# A minibinder against Metschnikowia 4a-hydroxytetrahydrobiopterin dehydratase

The binder covers a surface of Metschnikowia 4a-hydroxytetrahydrobiopterin dehydratase formed by the enzyme's C-terminal helix, a stretch near its N-terminus and part of another helix between them. All structures and binding effects here come from computer prediction, not from experiments.

Target sequence: MKINVPLVANAAKAMRPELEVLSKSALQAELATINNVLPKPYWTVSETSEMAQLKASYTLKNYLKTWEFLNDVAASSYKLKHHPTITTTYNKVDIALTTHDVGNKVTYMDTKLATAIQNVYASKYAQTAPSYAVHTPRFTMNRAFKIIDELTKRD

Starting binder, a helical protein of 93 residues: SEEEKRRLDEKGRRLGRRLAAVSERILRKIRERGSSEPKEKVLRDLEEDFEEYVEILLRIPFDFLEENRPELLRRIKRMMRDFKRAVEEWLRQ

Computed backbone of the complex, before any changes:
Amino acid sequence: MKINVPLVANAAKAMRPELEVLSKSALQAELATINNVLPKPYWTVSETSEMAQLKASYTLKNYLKTWEFLNDVAASSYKLKHHPTITTTYNKVDIALTTHDVGNKVTYMDTKLATAIQNVYASKYAQTAPSYAVHTPRFTMNRAFKIIDELTKRD
Amino acid sequence: SEEEKRRLDEKGRRLGRRLAAVSERILRKIRERGSSEPKEKVLRDLEEDFEEYVEILLRIPFDFLEENRPELLRRIKRMMRDFKRAVEEWLRQ
């Protein structure tokens, strides 16, 4: 069995390697990509002297849809083994993401979960169509292309 | 610090090589399967490879390289653009 080569190649999928703090350029590229899914830019970076976070606020149609969305967020959080701070009031959901293990900074774990949350909102709850398909075999390629564009646009 | 600069320099070179390797692996799989199989099937099988590509990209210390190793950064950015172009050319076939 050629397990050694695939396991080494797949080490980058393990959640632990994603705990590295994102550079300013990488974070901005990820934010631009996440916020490109819908016309409204839902996600921002919030920094204080004590921490950095990704934040978004969603308004759902009603209380039932709010809890359906919260359950979808919980499923994404469980799959990715990364947990958001969630504040909810009636039909409003505020989400904050940070990685405590690296001193409350923003890592790829945060942007992966933000991407998943934005995608489920865009596909199931938003009233406007996403800018590009989020449930197709092309999604990971399109995401890579957007990140490439953001990281190379000043050339 | 000089030690931090050395660490980031080594990291930039290492991740640049890893990015090249994943790029070549993706393009090789496309070259081998891309004319005989539906594009959507090939792309589905490449989802993990594209995820690895993105993960490597986001770990590259672009800010440090811009300040301290601009030639390396230019080579990495050229590789990124060439990779995207090659995949796009395949999609148009």

Each trial is compared with the template, the best design up to that point.

## The binder's second helix

Q: The binder's Arg44 rests against target Pro137. What does R44K do?

A: Predicted affinity is essentially unchanged, and the template stays. Lysine keeps the contact, so either long, basic side chain seems to serve.

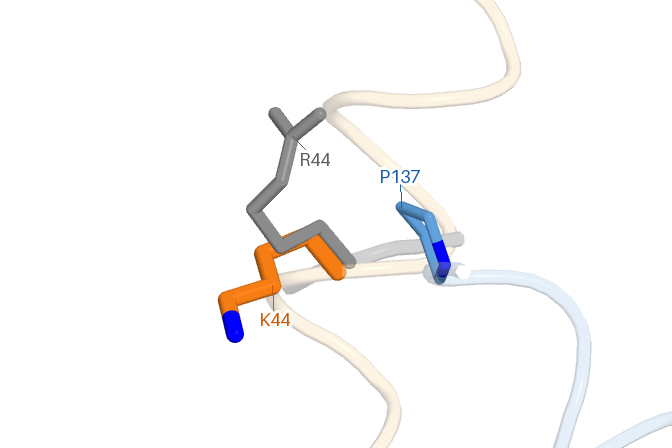
R44K beside target Pro137, with the old side chain gray, the new one orange and target residues blue. Throughout, dashed lines are the polar contacts of just the one model drawn; a bond that most other predictions lack is treated as absent in the text.

Q: Binder Glu55 lies on target Tyr108, near the like charge of target Glu18, while binder Phe83 grazes target Ile148. How do E55K and F83L fare together?

A: They are predicted to strengthen binding, and both enter the template. Lys55 still meets Tyr108, and Leu83 makes no steady contact. Binder Glu51 gains a hydrogen bond to Tyr108 and a salt bridge to target Lys112. Relief of charge repulsion is plausible, but neither mutation is tested alone.

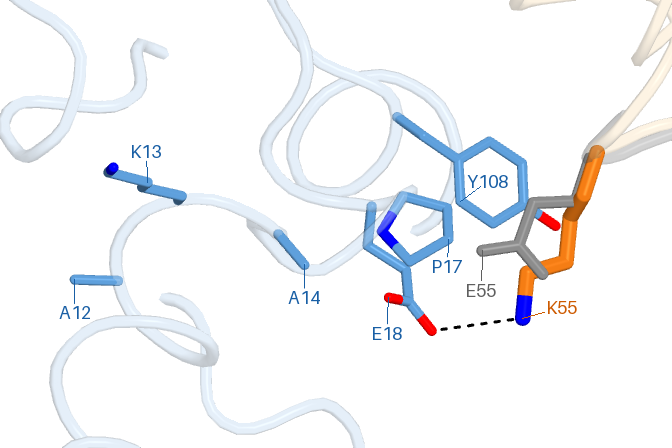
E55K with target Pro17, Glu18 and Tyr108.

Q: What about E47I with V54L, where binder Glu47 touches target Thr140 and binder Val54 sits on target Ala144 and Ile147?

A: Predicted affinity is much lower. Leu54 keeps the same partners and Ile47 adds target Pro137, but binder Glu51 loses its polar links and binder Phe50 leaves Thr140. Either mutation could be unsettling this helix's fit.

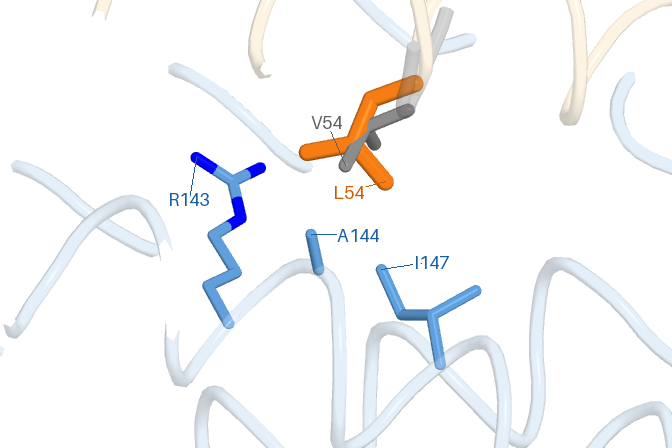
V54L with target Arg143, Ala144 and Ile147.

## The first helix and target Glu20

Q: Binder Lys11 forms a salt bridge with target Glu20. What follows from K11R?

A: The variant is less likely to bind, by the model. Arginine keeps the bridge, while binder Asp63 loses a hydrogen bond to target Ser25. The local contacts do not explain the decline.

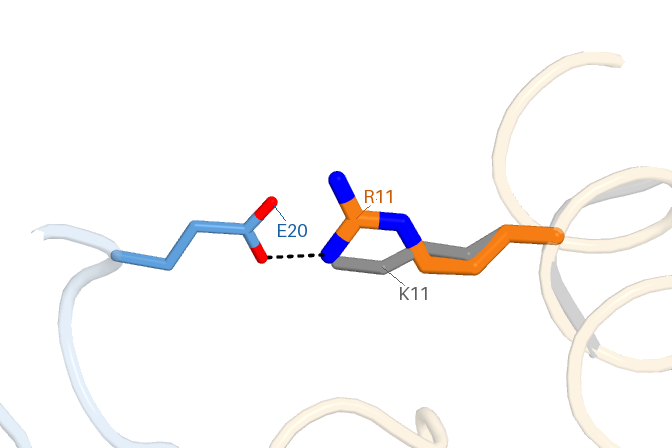
K11R beside target Glu20.

Q: And if K11R comes with L15Y, at a binder position with no steady target contact?

A: The pair is predicted to impair binding. Arg11 packs against and bridges to target Glu20, while Tyr15 finds no steady partner. Binder Glu51 loses its bonds to target Tyr108 and Lys112, which may contribute.

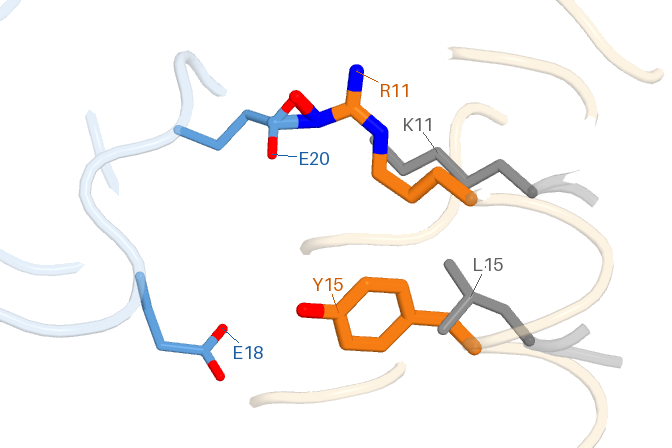
K11R and L15Y with target Glu18 and Glu20.

Q: What if K11R is instead paired with R28E, another binder position lacking steady contact?

A: Predicted affinity is lower. The Glu20 bridge survives and Glu28 stays off the target, but binder Glu51 loses its bridge to target Lys112. Arg11 is the common factor in these declines, suggesting that charge is not all that matters there.

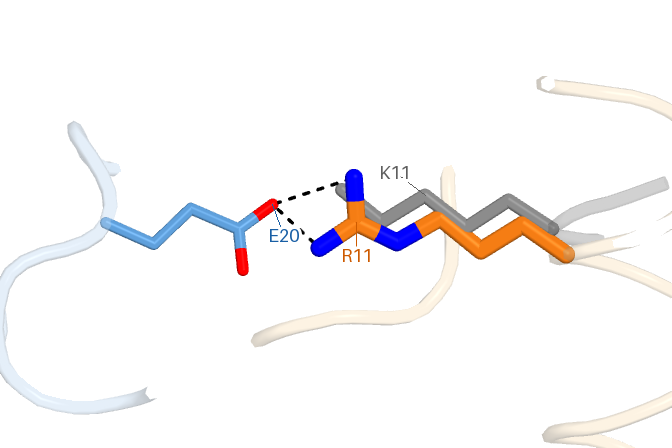
K11R next to target Glu20.

## Along the second helix

Q: Binder Glu47 contacts target Thr140, and binder Leu57 contacts target Leu151. What comes of E47T with L57Y?

A: Binding becomes far less likely, by the model, which cannot place the binder reliably. Tyrosine may be too bulky for the leucine's site, and threonine is a poorer helix former than glutamate, but their effects cannot be separated.

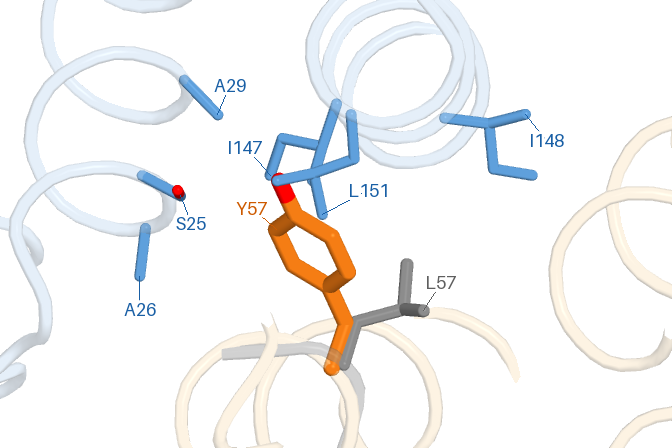
L57Y, laid onto the earlier design's pose, near target Ala26, Ile147, Ile148 and Leu151.

Q: Binder Arg59 lies against target Pro17 and Glu20, forming a salt bridge with the latter. What does R59A do?

A: It is predicted to strengthen binding greatly, and joins the template. Alanine touches both residues without the bridge. Binder Lys11 now packs against Glu20, and binder Arg18 and Lys55 reach Pro17. Removing the long side chain probably lets this target loop settle closer.

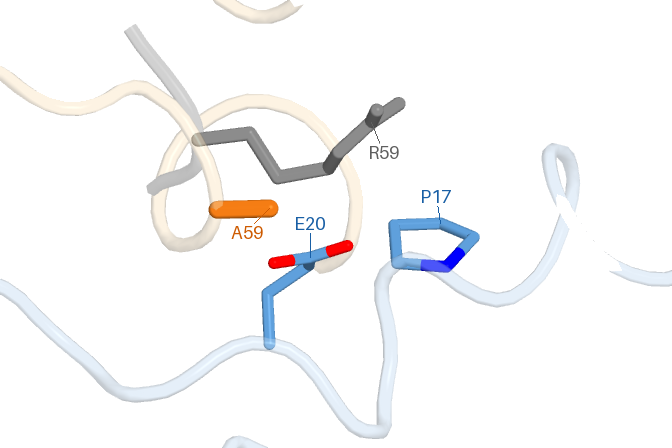
R59A with target Pro17 and Glu20.

Q: In this template, binder Glu47 only brushes target Thr136, Pro137 and Thr140. How does E47I fare alone?

A: Predicted affinity drops sharply. Isoleucine packs on Pro137, but binder Phe50 again leaves Thr140, and binder Glu51 again loses its bonds to target Tyr108 and Lys112. A branched side chain here may displace its neighbours. Since E47I is damaging alone, the earlier decline need not be due to V54L.

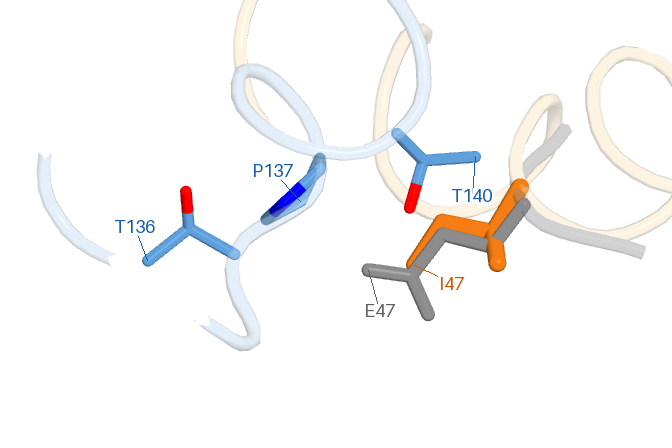
E47I with target Thr136, Pro137 and Thr140.

## Around the third helix and target Ser25

Q: Binder Arg18 covers target Met15 and Pro17. Binder Asp63 hydrogen-bonds to target Ser25 and the backbone of Lys24 and Ser25. What happens with R18H and D63N?

A: Together they are predicted to weaken binding severely. His18 merely grazes target Ala14, and Asn63 has no steady contact. Aspartate's charge likely suits the backbone amides at the start of this target helix, though the lost arginine packing could matter too.

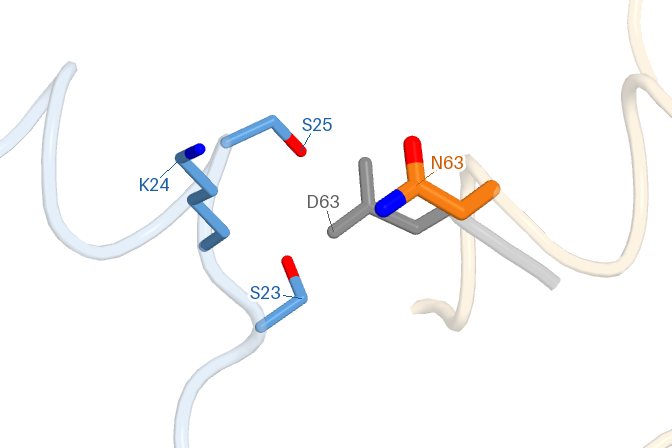
D63N with target Ser23, Lys24 and Ser25.

Q: What of K11Q with L58T, given that binder Lys11 bridges to target Glu20 and binder Leu58 touches target Ala26, Glu30 and Tyr108?

A: Predicted affinity is about the same, so the template is kept. Gln11 still touches Glu20, and Thr58 retains only Glu30. Binder Arg7 takes over the salt bridge, perhaps compensating.

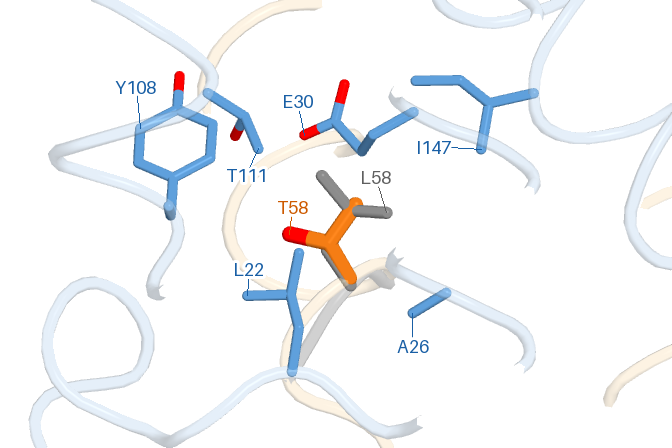
L58T with target Ala26, Glu30 and Tyr108.

Q: Binder Ile60, in a loop, has only glancing contact with target Ser23. What is the effect of I60V?

A: It is predicted to impair binding. Valine makes the same faint contact, so the interface offers no explanation. The missing methyl group might support the binder's own fold.

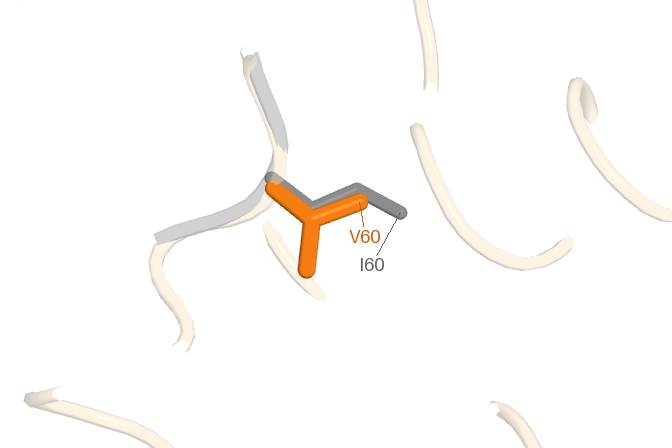
I60V, with no target residue close enough to draw.

Q: Binder Phe50 lies on target Thr140 and Met141, and binder Phe62 on target Leu151. What do F50K and F62E bring?

A: The variant is much less likely to bind, by the model, and no reliable arrangement emerges. Both mutations put charge against largely nonpolar surface, a probable cost that cannot be divided between them.

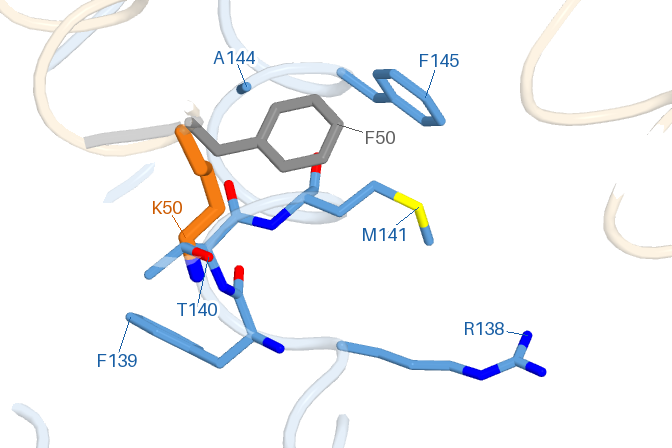
F50K, laid onto the earlier design's pose, near target Thr140, Met141, Ala144 and Phe145.

Q: Binder Lys55 touches target Pro17, Glu18 and Tyr108, while binder Asp63 bonds to target Lys24 and Ser25. How do K55Q and D63Q fare?

A: Predicted affinity is far lower. Neither glutamine holds a steady contact, the binder shifts, and its Lys11 and Arg18 let go of target Glu20 and Pro17. Either lost charge could have helped anchor this side.

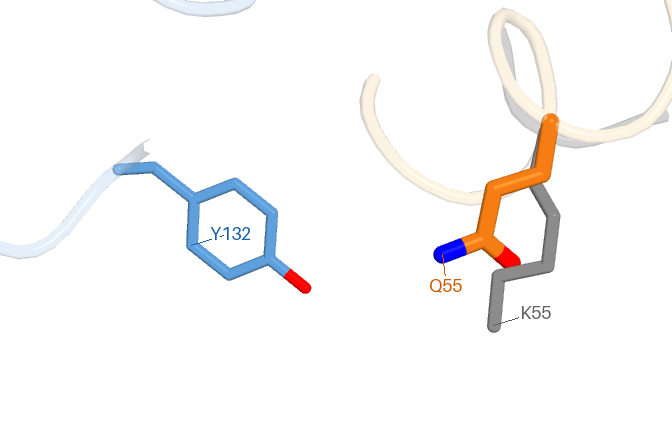
K55Q with target Tyr132, the old binder laid onto the new pose.

## The target's C-terminal end and the binder's periphery

Q: Binder Lys77, in the fourth helix, hydrogen-bonds to the backbone of target Leu151 and packs on Thr152. What does K77G do?

A: It is predicted to weaken binding markedly. Glycine hardly reaches Thr152 and loses the hydrogen bond, and some contacts with the target's N-terminal stretch also disappear. Glycine may additionally loosen the binder's helix.

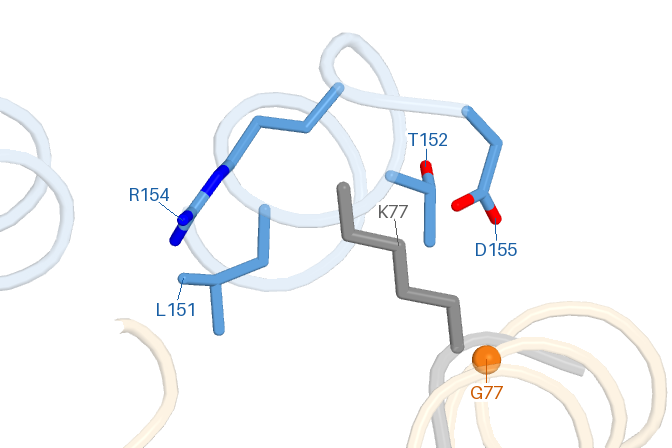
K77G with target Leu151, Thr152, Arg154 and Asp155.

Q: Binder Arg28 has no steady target contact. What does R28E do by itself?

A: Predicted affinity holds about level, and the template stays. Glu28 also remains off the target, which fits K11R having driven the decline when they were paired.

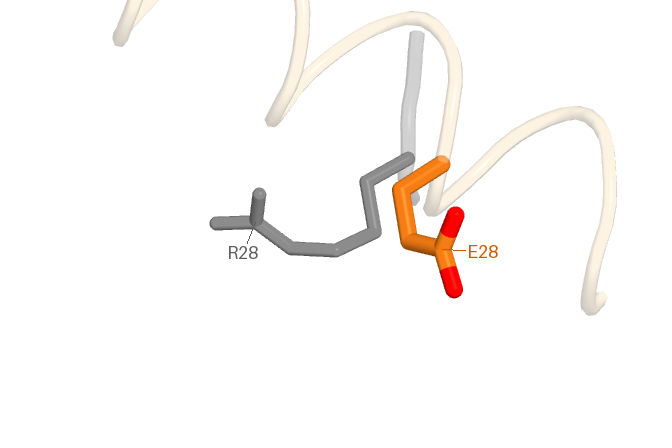
R28E, with no target residue near enough to show.

Q: What results from R18T with F62N, where binder Arg18 covers target Met15 and Pro17 and binder Phe62 meets target Leu151?

A: They are predicted to impair binding greatly. Thr18 only skims Met15, and Asn62 only skims target Ser23, Ser25, Ala26 and Leu151. Both side chains are probably too short to replace the lost packing, though neither is tested alone.

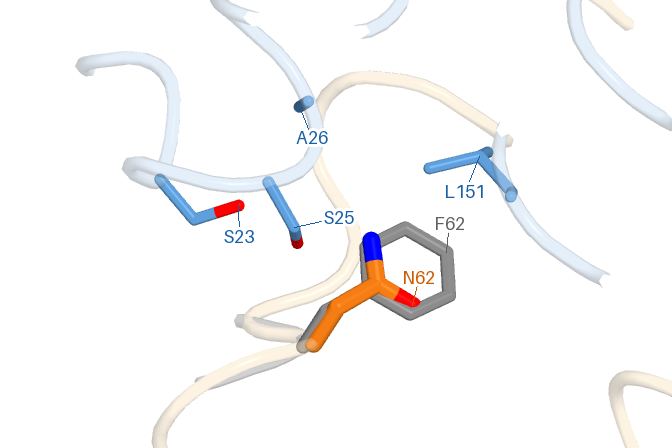
F62N with target Ser23, Ser25, Ala26 and Leu151.

## The whole interface

The best design carries E55K, R59A and F83L. Its modelled interface is confident, and its predicted affinity is much higher than the starting binder's.

Final sequence: SEEEKRRLDEKGRRLGRRLAAVSERILRKIRERGSSEPKEKVLRDLEEDFEEYVKILLAIPFDFLEENRPELLRRIKRMMRDLKRAVEEWLRQ

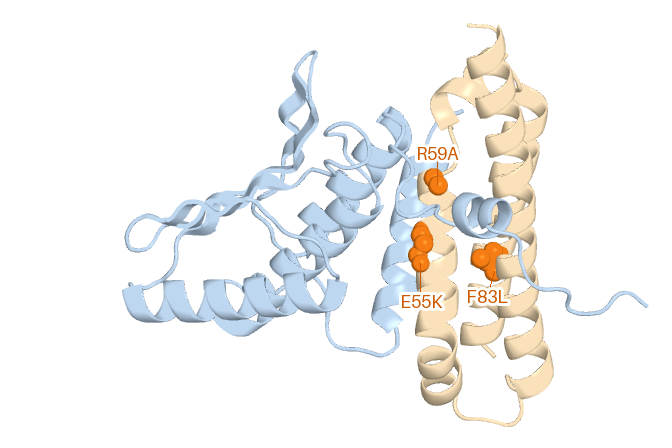
The final complex, with the target pale blue, the binder pale orange and the changed side chains as orange spheres.

The predictions favor a nonpolar face against the target's C-terminal helix, from Met141 to Leu151. Binder Phe50, Tyr53, Val54, Leu57, Phe62, Met80, Val87 and Leu91 supply it, although none is tested singly.

Around that face, they favor binder Lys77 at the helix's end, Asp63 at target Lys24 and Ser25, and Glu51 linked to target Tyr108 and Lys112. Against the target's Pro17–Glu20 loop, the clearest preference is a small side chain at binder position 59, where alanine beats a salt-bridging arginine. Binder Arg18 and Lys55 pack alongside it.

The changes to avoid, by the model, are arginine at binder position 11, isoleucine at 47, valine at 60 and glycine at 77. Paired mutations also argue against polar replacements for Phe50 or Phe62, shortening Arg18 and neutralizing Asp63.